Student: The target is a thiamine-binding protein domain-containing protein from Halogeometricum borinquense: MTVIARFEVIPVHDGSLSEDIAQAINALDDFDISYELTATDTVIEADDVDEVFGAVQAAHKAVEGNRVISSVEIDEQRDREQHVEDRIESVASVLGREPKGE

The starting binder is a nanobody, numbered sequentially along its chain: QVQLVESGGGLVQAGDSLTLSCAASGRTDSIIAMGWFRQHPGKEREFVASIRWDNGRTYYADSVKGRFTISRDDVKNMVYLQMNSLKPEDTAVYYCAAITRFRGPRRARDYDYWGQGTQVTVSS

How does it sit?

Tutor: All structures and outcomes here come from computation, not experiment. The binder's CDR3 lies along an acidic target strand, making backbone hydrogen bonds with it. Binder R101 and R103 form salt bridges with target E36, R107 with target D32 and D47, and R109 with target E45. In CDR2, R52, R57 and Y59 meet the target helix carrying N26 and D29.

Student: What does the binder replacement R106M do to affinity?

Tutor: It raises predicted affinity, and this becomes the working design. Arginine hydrogen-bonds to the backbone of target D29 and rests against D30, whereas methionine only grazes D29 and F31. The benefit may arise elsewhere: binder R52 gains a hydrogen bond to target Y35, and binder F102 settles against target I21 and I25.

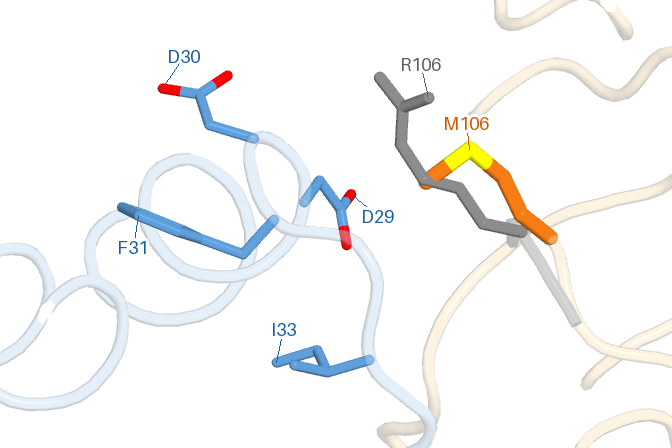
R106M is shown near target D29, D30, F31 and I33, with the old side chain gray, the new one orange and target residues blue. Throughout, dashed lines are the polar contacts of just the one model drawn; the text goes by what most predictions agree on, which may be fewer bonds.

Student: Suppose I claim R103L/R109K binds better than the working design. Do you agree?

Tutor: I disagree; it is predicted to bind far worse and is dropped. The arginines form salt bridges with target E36 and E45 and lie against the strand. Losing that support may matter, but the variant has no reliable pose to inspect.

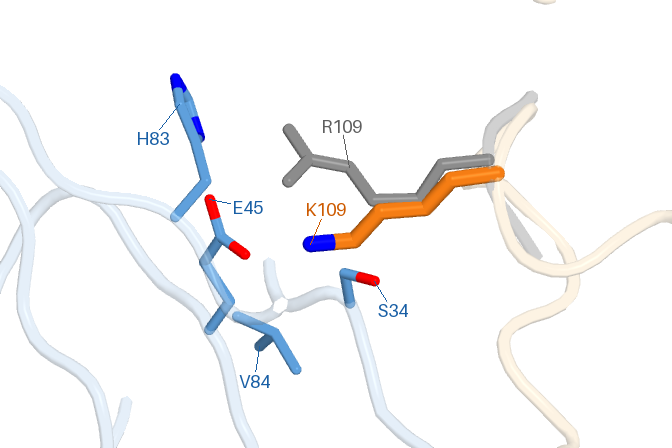
R109K is shown near target S34 and E45, with the variant laid onto the earlier pose.

Student: Which binds more tightly, I99Q/R103L/M106R/R109K or the working design?

Tutor: The variant, by prediction, so all four replacements carry forward. Binder L103 gives up the salt bridge to target E36 but still touches it, and bonds backbone to backbone with Y35. Binder K109 keeps the bridge to target E45, and R106 again bonds to target D29's backbone. Position 99 makes no steady contact either way. Since R103L/R109K fares badly alone, restored R106, Q99 or both apparently change what the loop tolerates.

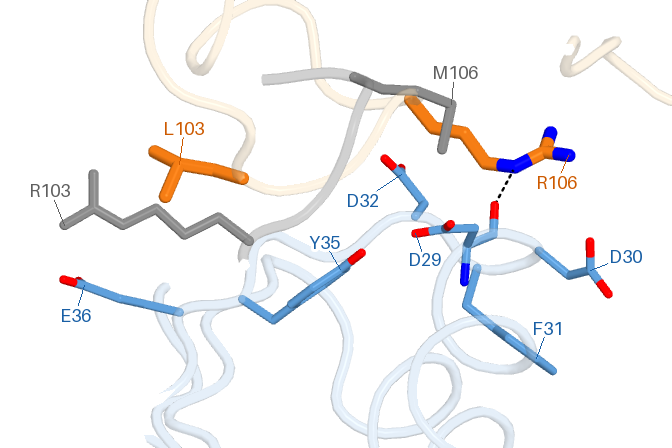
R103L and M106R are shown with target D29, D30, F31, Y35 and E36.

Student: True or false: R107S makes the binder weaker.

Tutor: True, much weaker in the prediction, so R107 stays. It lies against target D32, I33, S34 and A46, hydrogen-bonds to S34 and the E45 backbone, and pairs with D47's charge. Serine is probably too short to span that patch, lacks the charge, and yields no dependable pose.

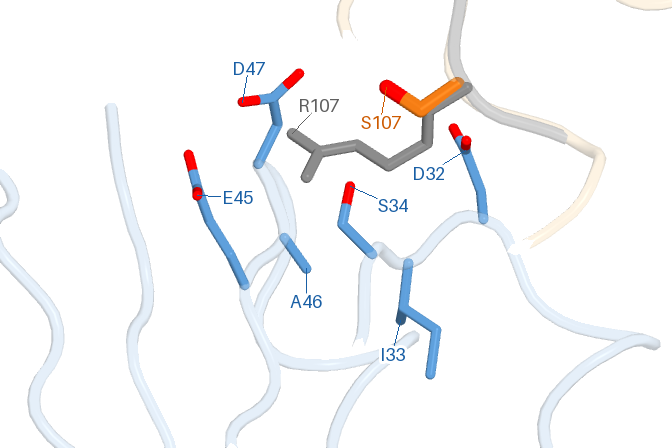
R107S is overlaid on the earlier pose near target D32, S34, E45 and D47.

Student: What does R101Q do to the strength of the complex?

Tutor: Nothing notable is predicted, and the working design stands. Glutamine loses the salt bridge to target E36 and only brushes it, while binder R106 gains a bond to target D30's backbone. The bridge seems dispensable, or its loss is offset.

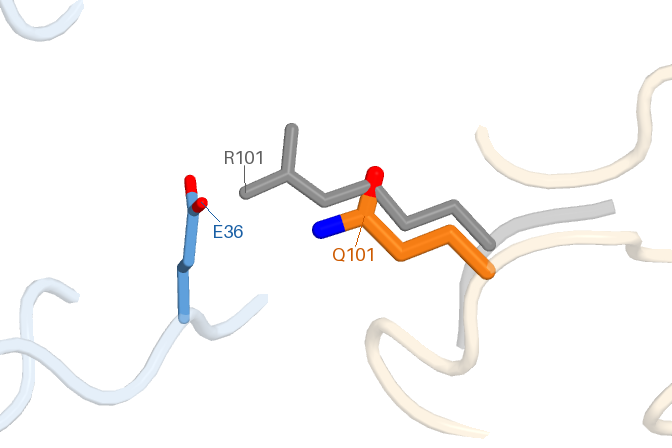
R101Q is shown beside target E36.

Student: How does R106A affect affinity?

Tutor: It sharply reduces predicted affinity and is discarded. No trustworthy pose emerges. Alanine presumably cannot cover target D29, D30 and F31 as arginine does. Methionine's earlier success, in a different background, suggests that reach matters here and charge alone is not the explanation.

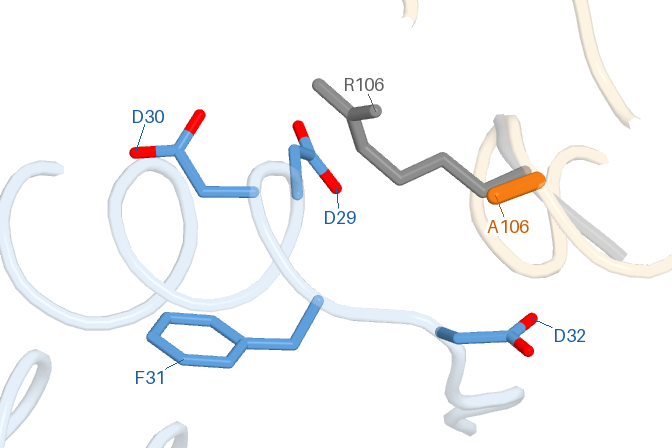
R106A is overlaid on the earlier pose near target D29, D30, F31 and D32.

Student: My claim is that Y59H is a better binder. Agree or disagree?

Tutor: Disagree; predicted binding is about equal, so it is not adopted. Histidine still rests on target D29 but loses tyrosine's hydrogen bond to it. Binder R57 also loses its bridge to D29, while binder R106 gains a bond to target D30's backbone, perhaps compensating.

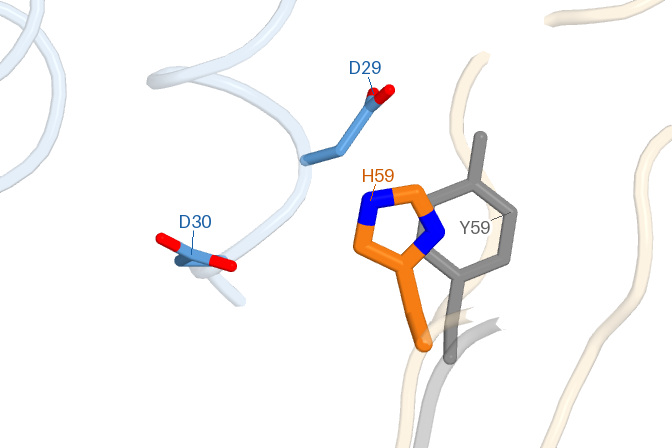
Y59H is shown beside target D29 and D30.

Student: Compare F102L/R107T with the working design. Which holds on more tightly?

Tutor: The working design, by a wide predicted margin, so it stays. The variant cannot be placed with confidence. Binder F102 only skims target D29 and Y35, so losing R107's network is the likelier cause, as R107S suggests, though this step does not separate the two.

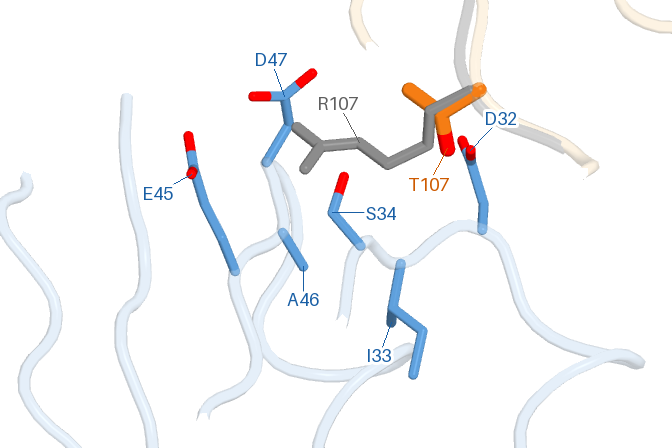
R107T is overlaid on the earlier pose near target D32, S34, E45 and D47.

Student: Is it true that F102S/R107Y weakens binding?

Tutor: Yes, predicted binding falls steeply, and neither is kept. Binder Y107 touches target M1, D32, I33 and S34 and hydrogen-bonds to D32, but cannot replace the D47 salt bridge. Binder S102 meets target L37, the pose shifts, and binder L103 loses its backbone bond to target Y35. Bulk at 107 seems insufficient, at least alongside S102.

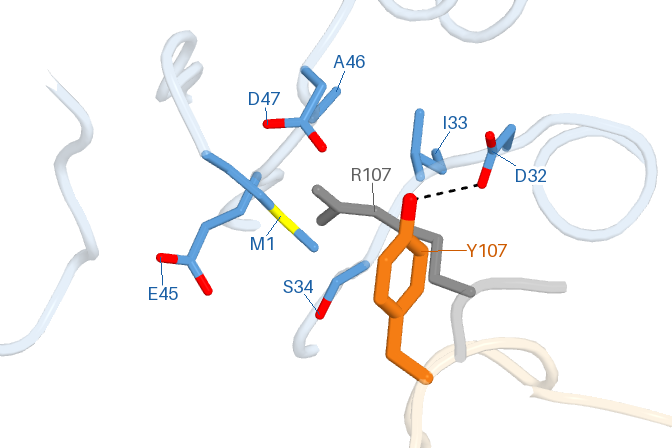
R107Y is shown with target M1, D32, I33, S34 and D47.

Student: What does R101Y/F102W/R107N/D110Q do to the complex?

Tutor: It is predicted to weaken it greatly and is set aside, with no credible pose. It removes the charges that pair with target E36 and D47 and alters binder D110, which hydrogen-bonds to target S34. Losing R107 could suffice, but the others may contribute.

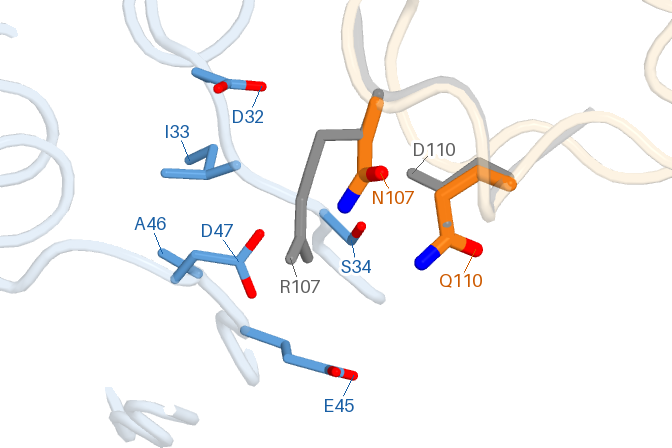
R107N and D110Q are overlaid on the earlier pose near target D32, S34 and D47.

Student: And what happens to affinity with M34V/Y59N?

Tutor: Predicted affinity rises, and both join the working design. Tyrosine bonds to and leans on target D29; the smaller asparagine hydrogen-bonds to D29's backbone and to D30. Its amide plausibly suits this polar end of the helix. Binder position 34, in CDR1, has no steady target contact before or after, but an indirect contribution remains possible.

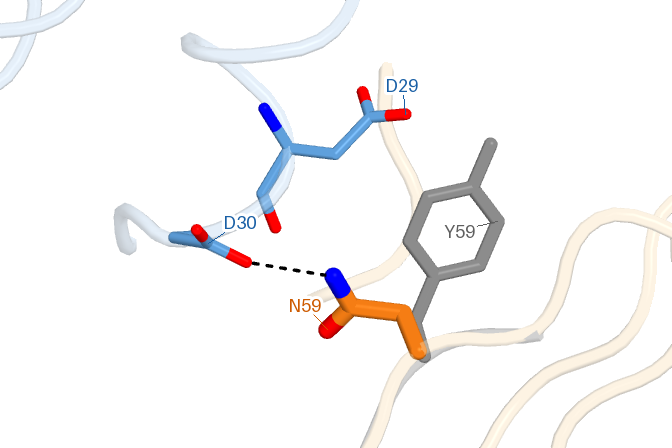
Y59N is shown near target D29 and D30, with the old binder laid onto the new pose.

Student: Would you agree that L103D/P105F binds better?

Tutor: No, it is computed to bind far worse and is rejected. In the working design, L103 pairs with target Y35's backbone and P105 rests on target D29. The variant sits differently, with binder D103 at target Q57 and K61, and binder F105 at target D30 and F31. Aspartate may be repelled by target E36, and removing proline may loosen the loop.

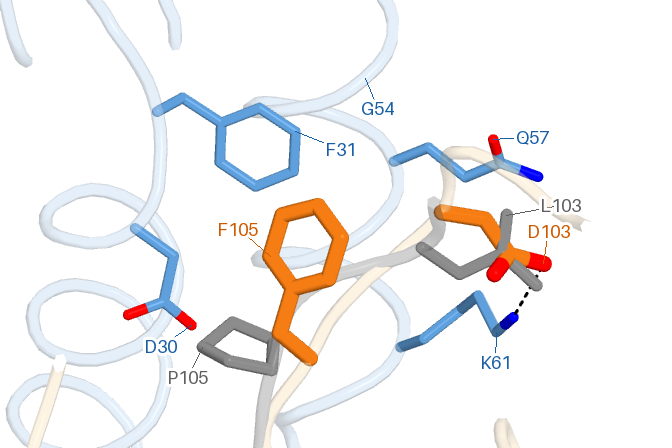
L103D and P105F are shown near target D30, F31, Q57 and K61, with the old binder laid onto the new pose.

Student: Which is tighter, L103Q or the working design?

Tutor: Neither; they look equivalent in the prediction, and L103 stays. Glutamine loses the packing against target E36 but preserves the backbone bond to Y35. That suggests the main chain matters more here than leucine's hydrophobic surface.

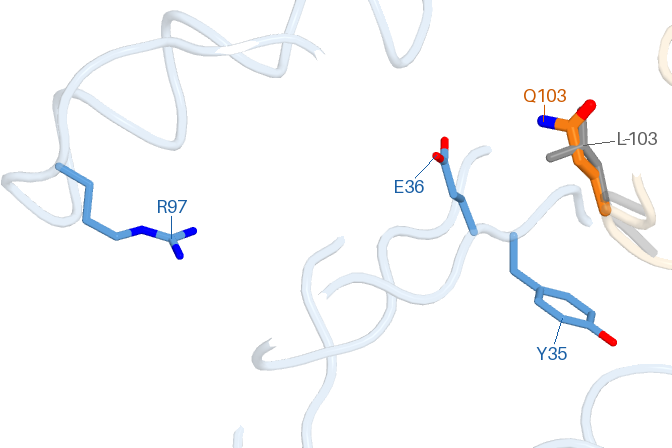
L103Q is shown with target Y35, E36 and R97.

Student: True or false: F102V gives a weaker binder.

Tutor: True, it is predicted to be weaker, so F102 remains. In the current working design, its ring lies against both target D29 and Y35. Valine reaches only Y35, so it is probably too small to link helix and strand.

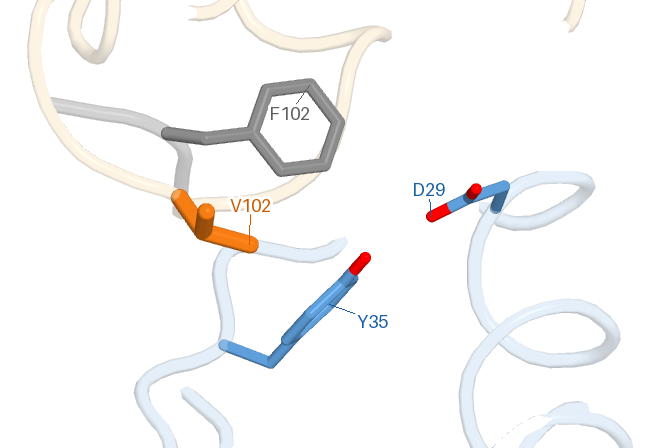
F102V is shown with target D29 and Y35.

Student: How does R106N change the strength of the complex?

Tutor: It weakens the modelled complex and is not kept. Asparagine bonds to the backbones of target D29 and F31, and touches F31 instead of D30. Binder N59 loses its bond to target D29's backbone, although binder R57 gains one to target N26's. The new bonds apparently do not repay the lost contacts.

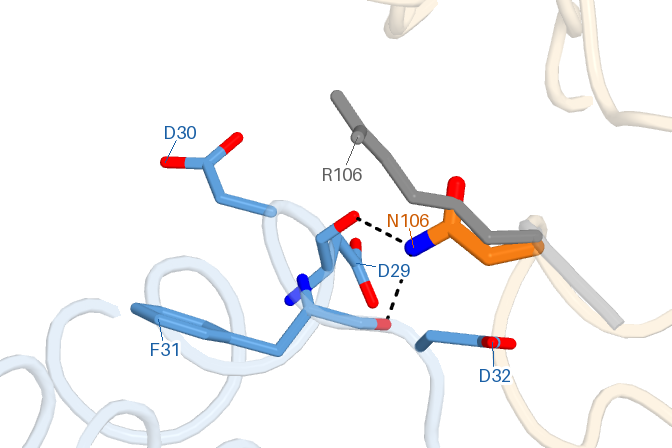
R106N is shown with target D29, D30, F31 and D32.

Student: What does R57F/R101T do to affinity?

Tutor: It lowers expected affinity, so both arginines stay. Binder R57 rests against target N26, which phenylalanine hardly reaches, and T101 loses an already faint contact with target E36. The neutral R101Q result points toward position 57, but threonine is a different replacement, and shedding two positive charges near an acidic surface may also hurt.

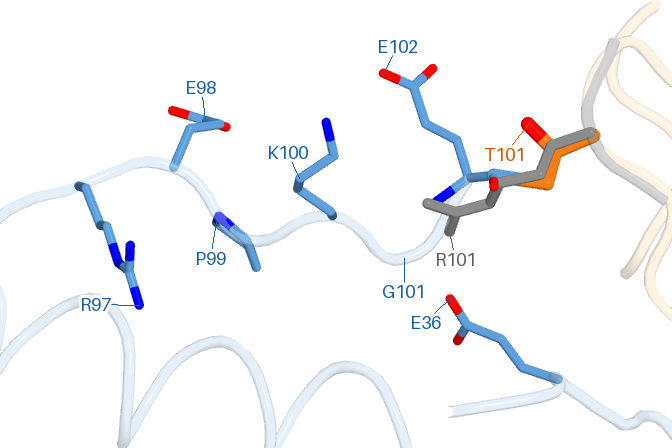
R101T is shown with target E36 and R97 through E102.

Student: I claim N59Y/L103R/K109R/D110F improves binding. Agree or disagree?

Tutor: Disagree; predicted binding is far worse, with no convincing pose, and the working design stands. The replaced residues contact target D29, D30, S34, Y35, E36 and E45. Three replacements restore starting residues, which casts suspicion on D110F: a bulky ring cannot supply aspartate's hydrogen bond to target S34. Still, no step isolates it.

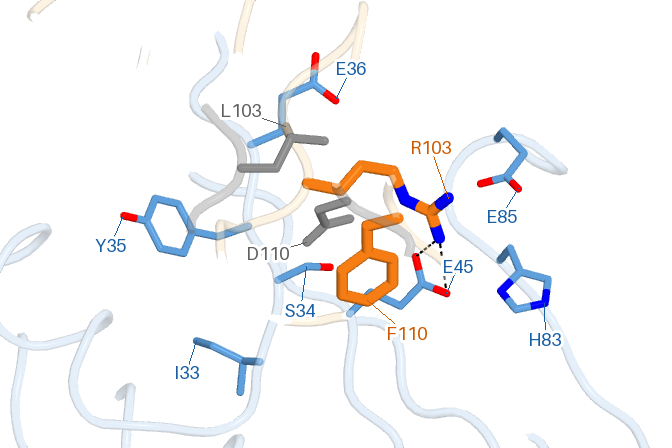
L103R and D110F are overlaid on the earlier pose near target S34, Y35, E36 and E45.

Student: Which design comes out best overall?

Tutor: The one carrying M34V/Y59N/I99Q/R103L/R109K. It is predicted to bind far better than the start, with moderate confidence in its interface: QVQLVESGGGLVQAGDSLTLSCAASGRTDSIIAVGWFRQHPGKEREFVASIRWDNGRTNYADSVKGRFTISRDDVKNMVYLQMNSLKPEDTAVYYCAAQTRFLGPRRAKDYDYWGQGTQVTVSS

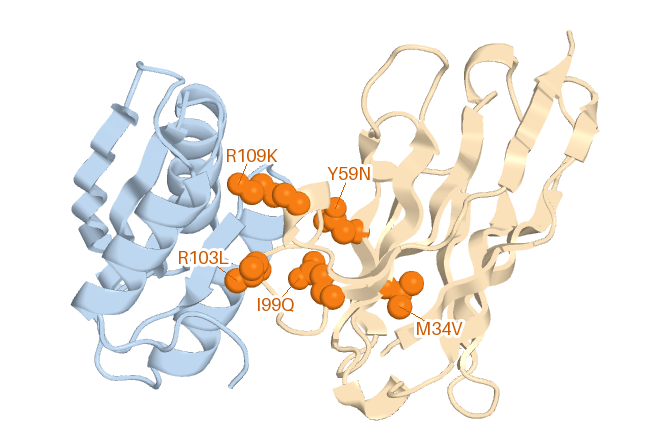
The final complex is shown with the target pale blue, the binder pale orange and side chains that differ from the start as orange spheres.

Student: So what does this target want from a binder?

Tutor: The predictions favor a positively charged CDR3 that pairs its backbone with the target strand. Binder R107 is the clearest requirement, reaching target D47 and the surface around S34. Position 106 favors a long side chain near target D29 and D30, arginine in this design, and 102 favors phenylalanine over valine. Position 103 accepts leucine or glutamine, both preserving the backbone bond to target Y35.

Less certainly, because they change only in combination, the predictions favor binder N59, R57 and P105 at the target helix, K109 opposite target E45, and D110 beside target S34. They argue against replacing R107, shortening 102 or 106, and probably placing an acid near target E36. Combinations need judging in context, since the same replacements can fare very differently with different neighbors.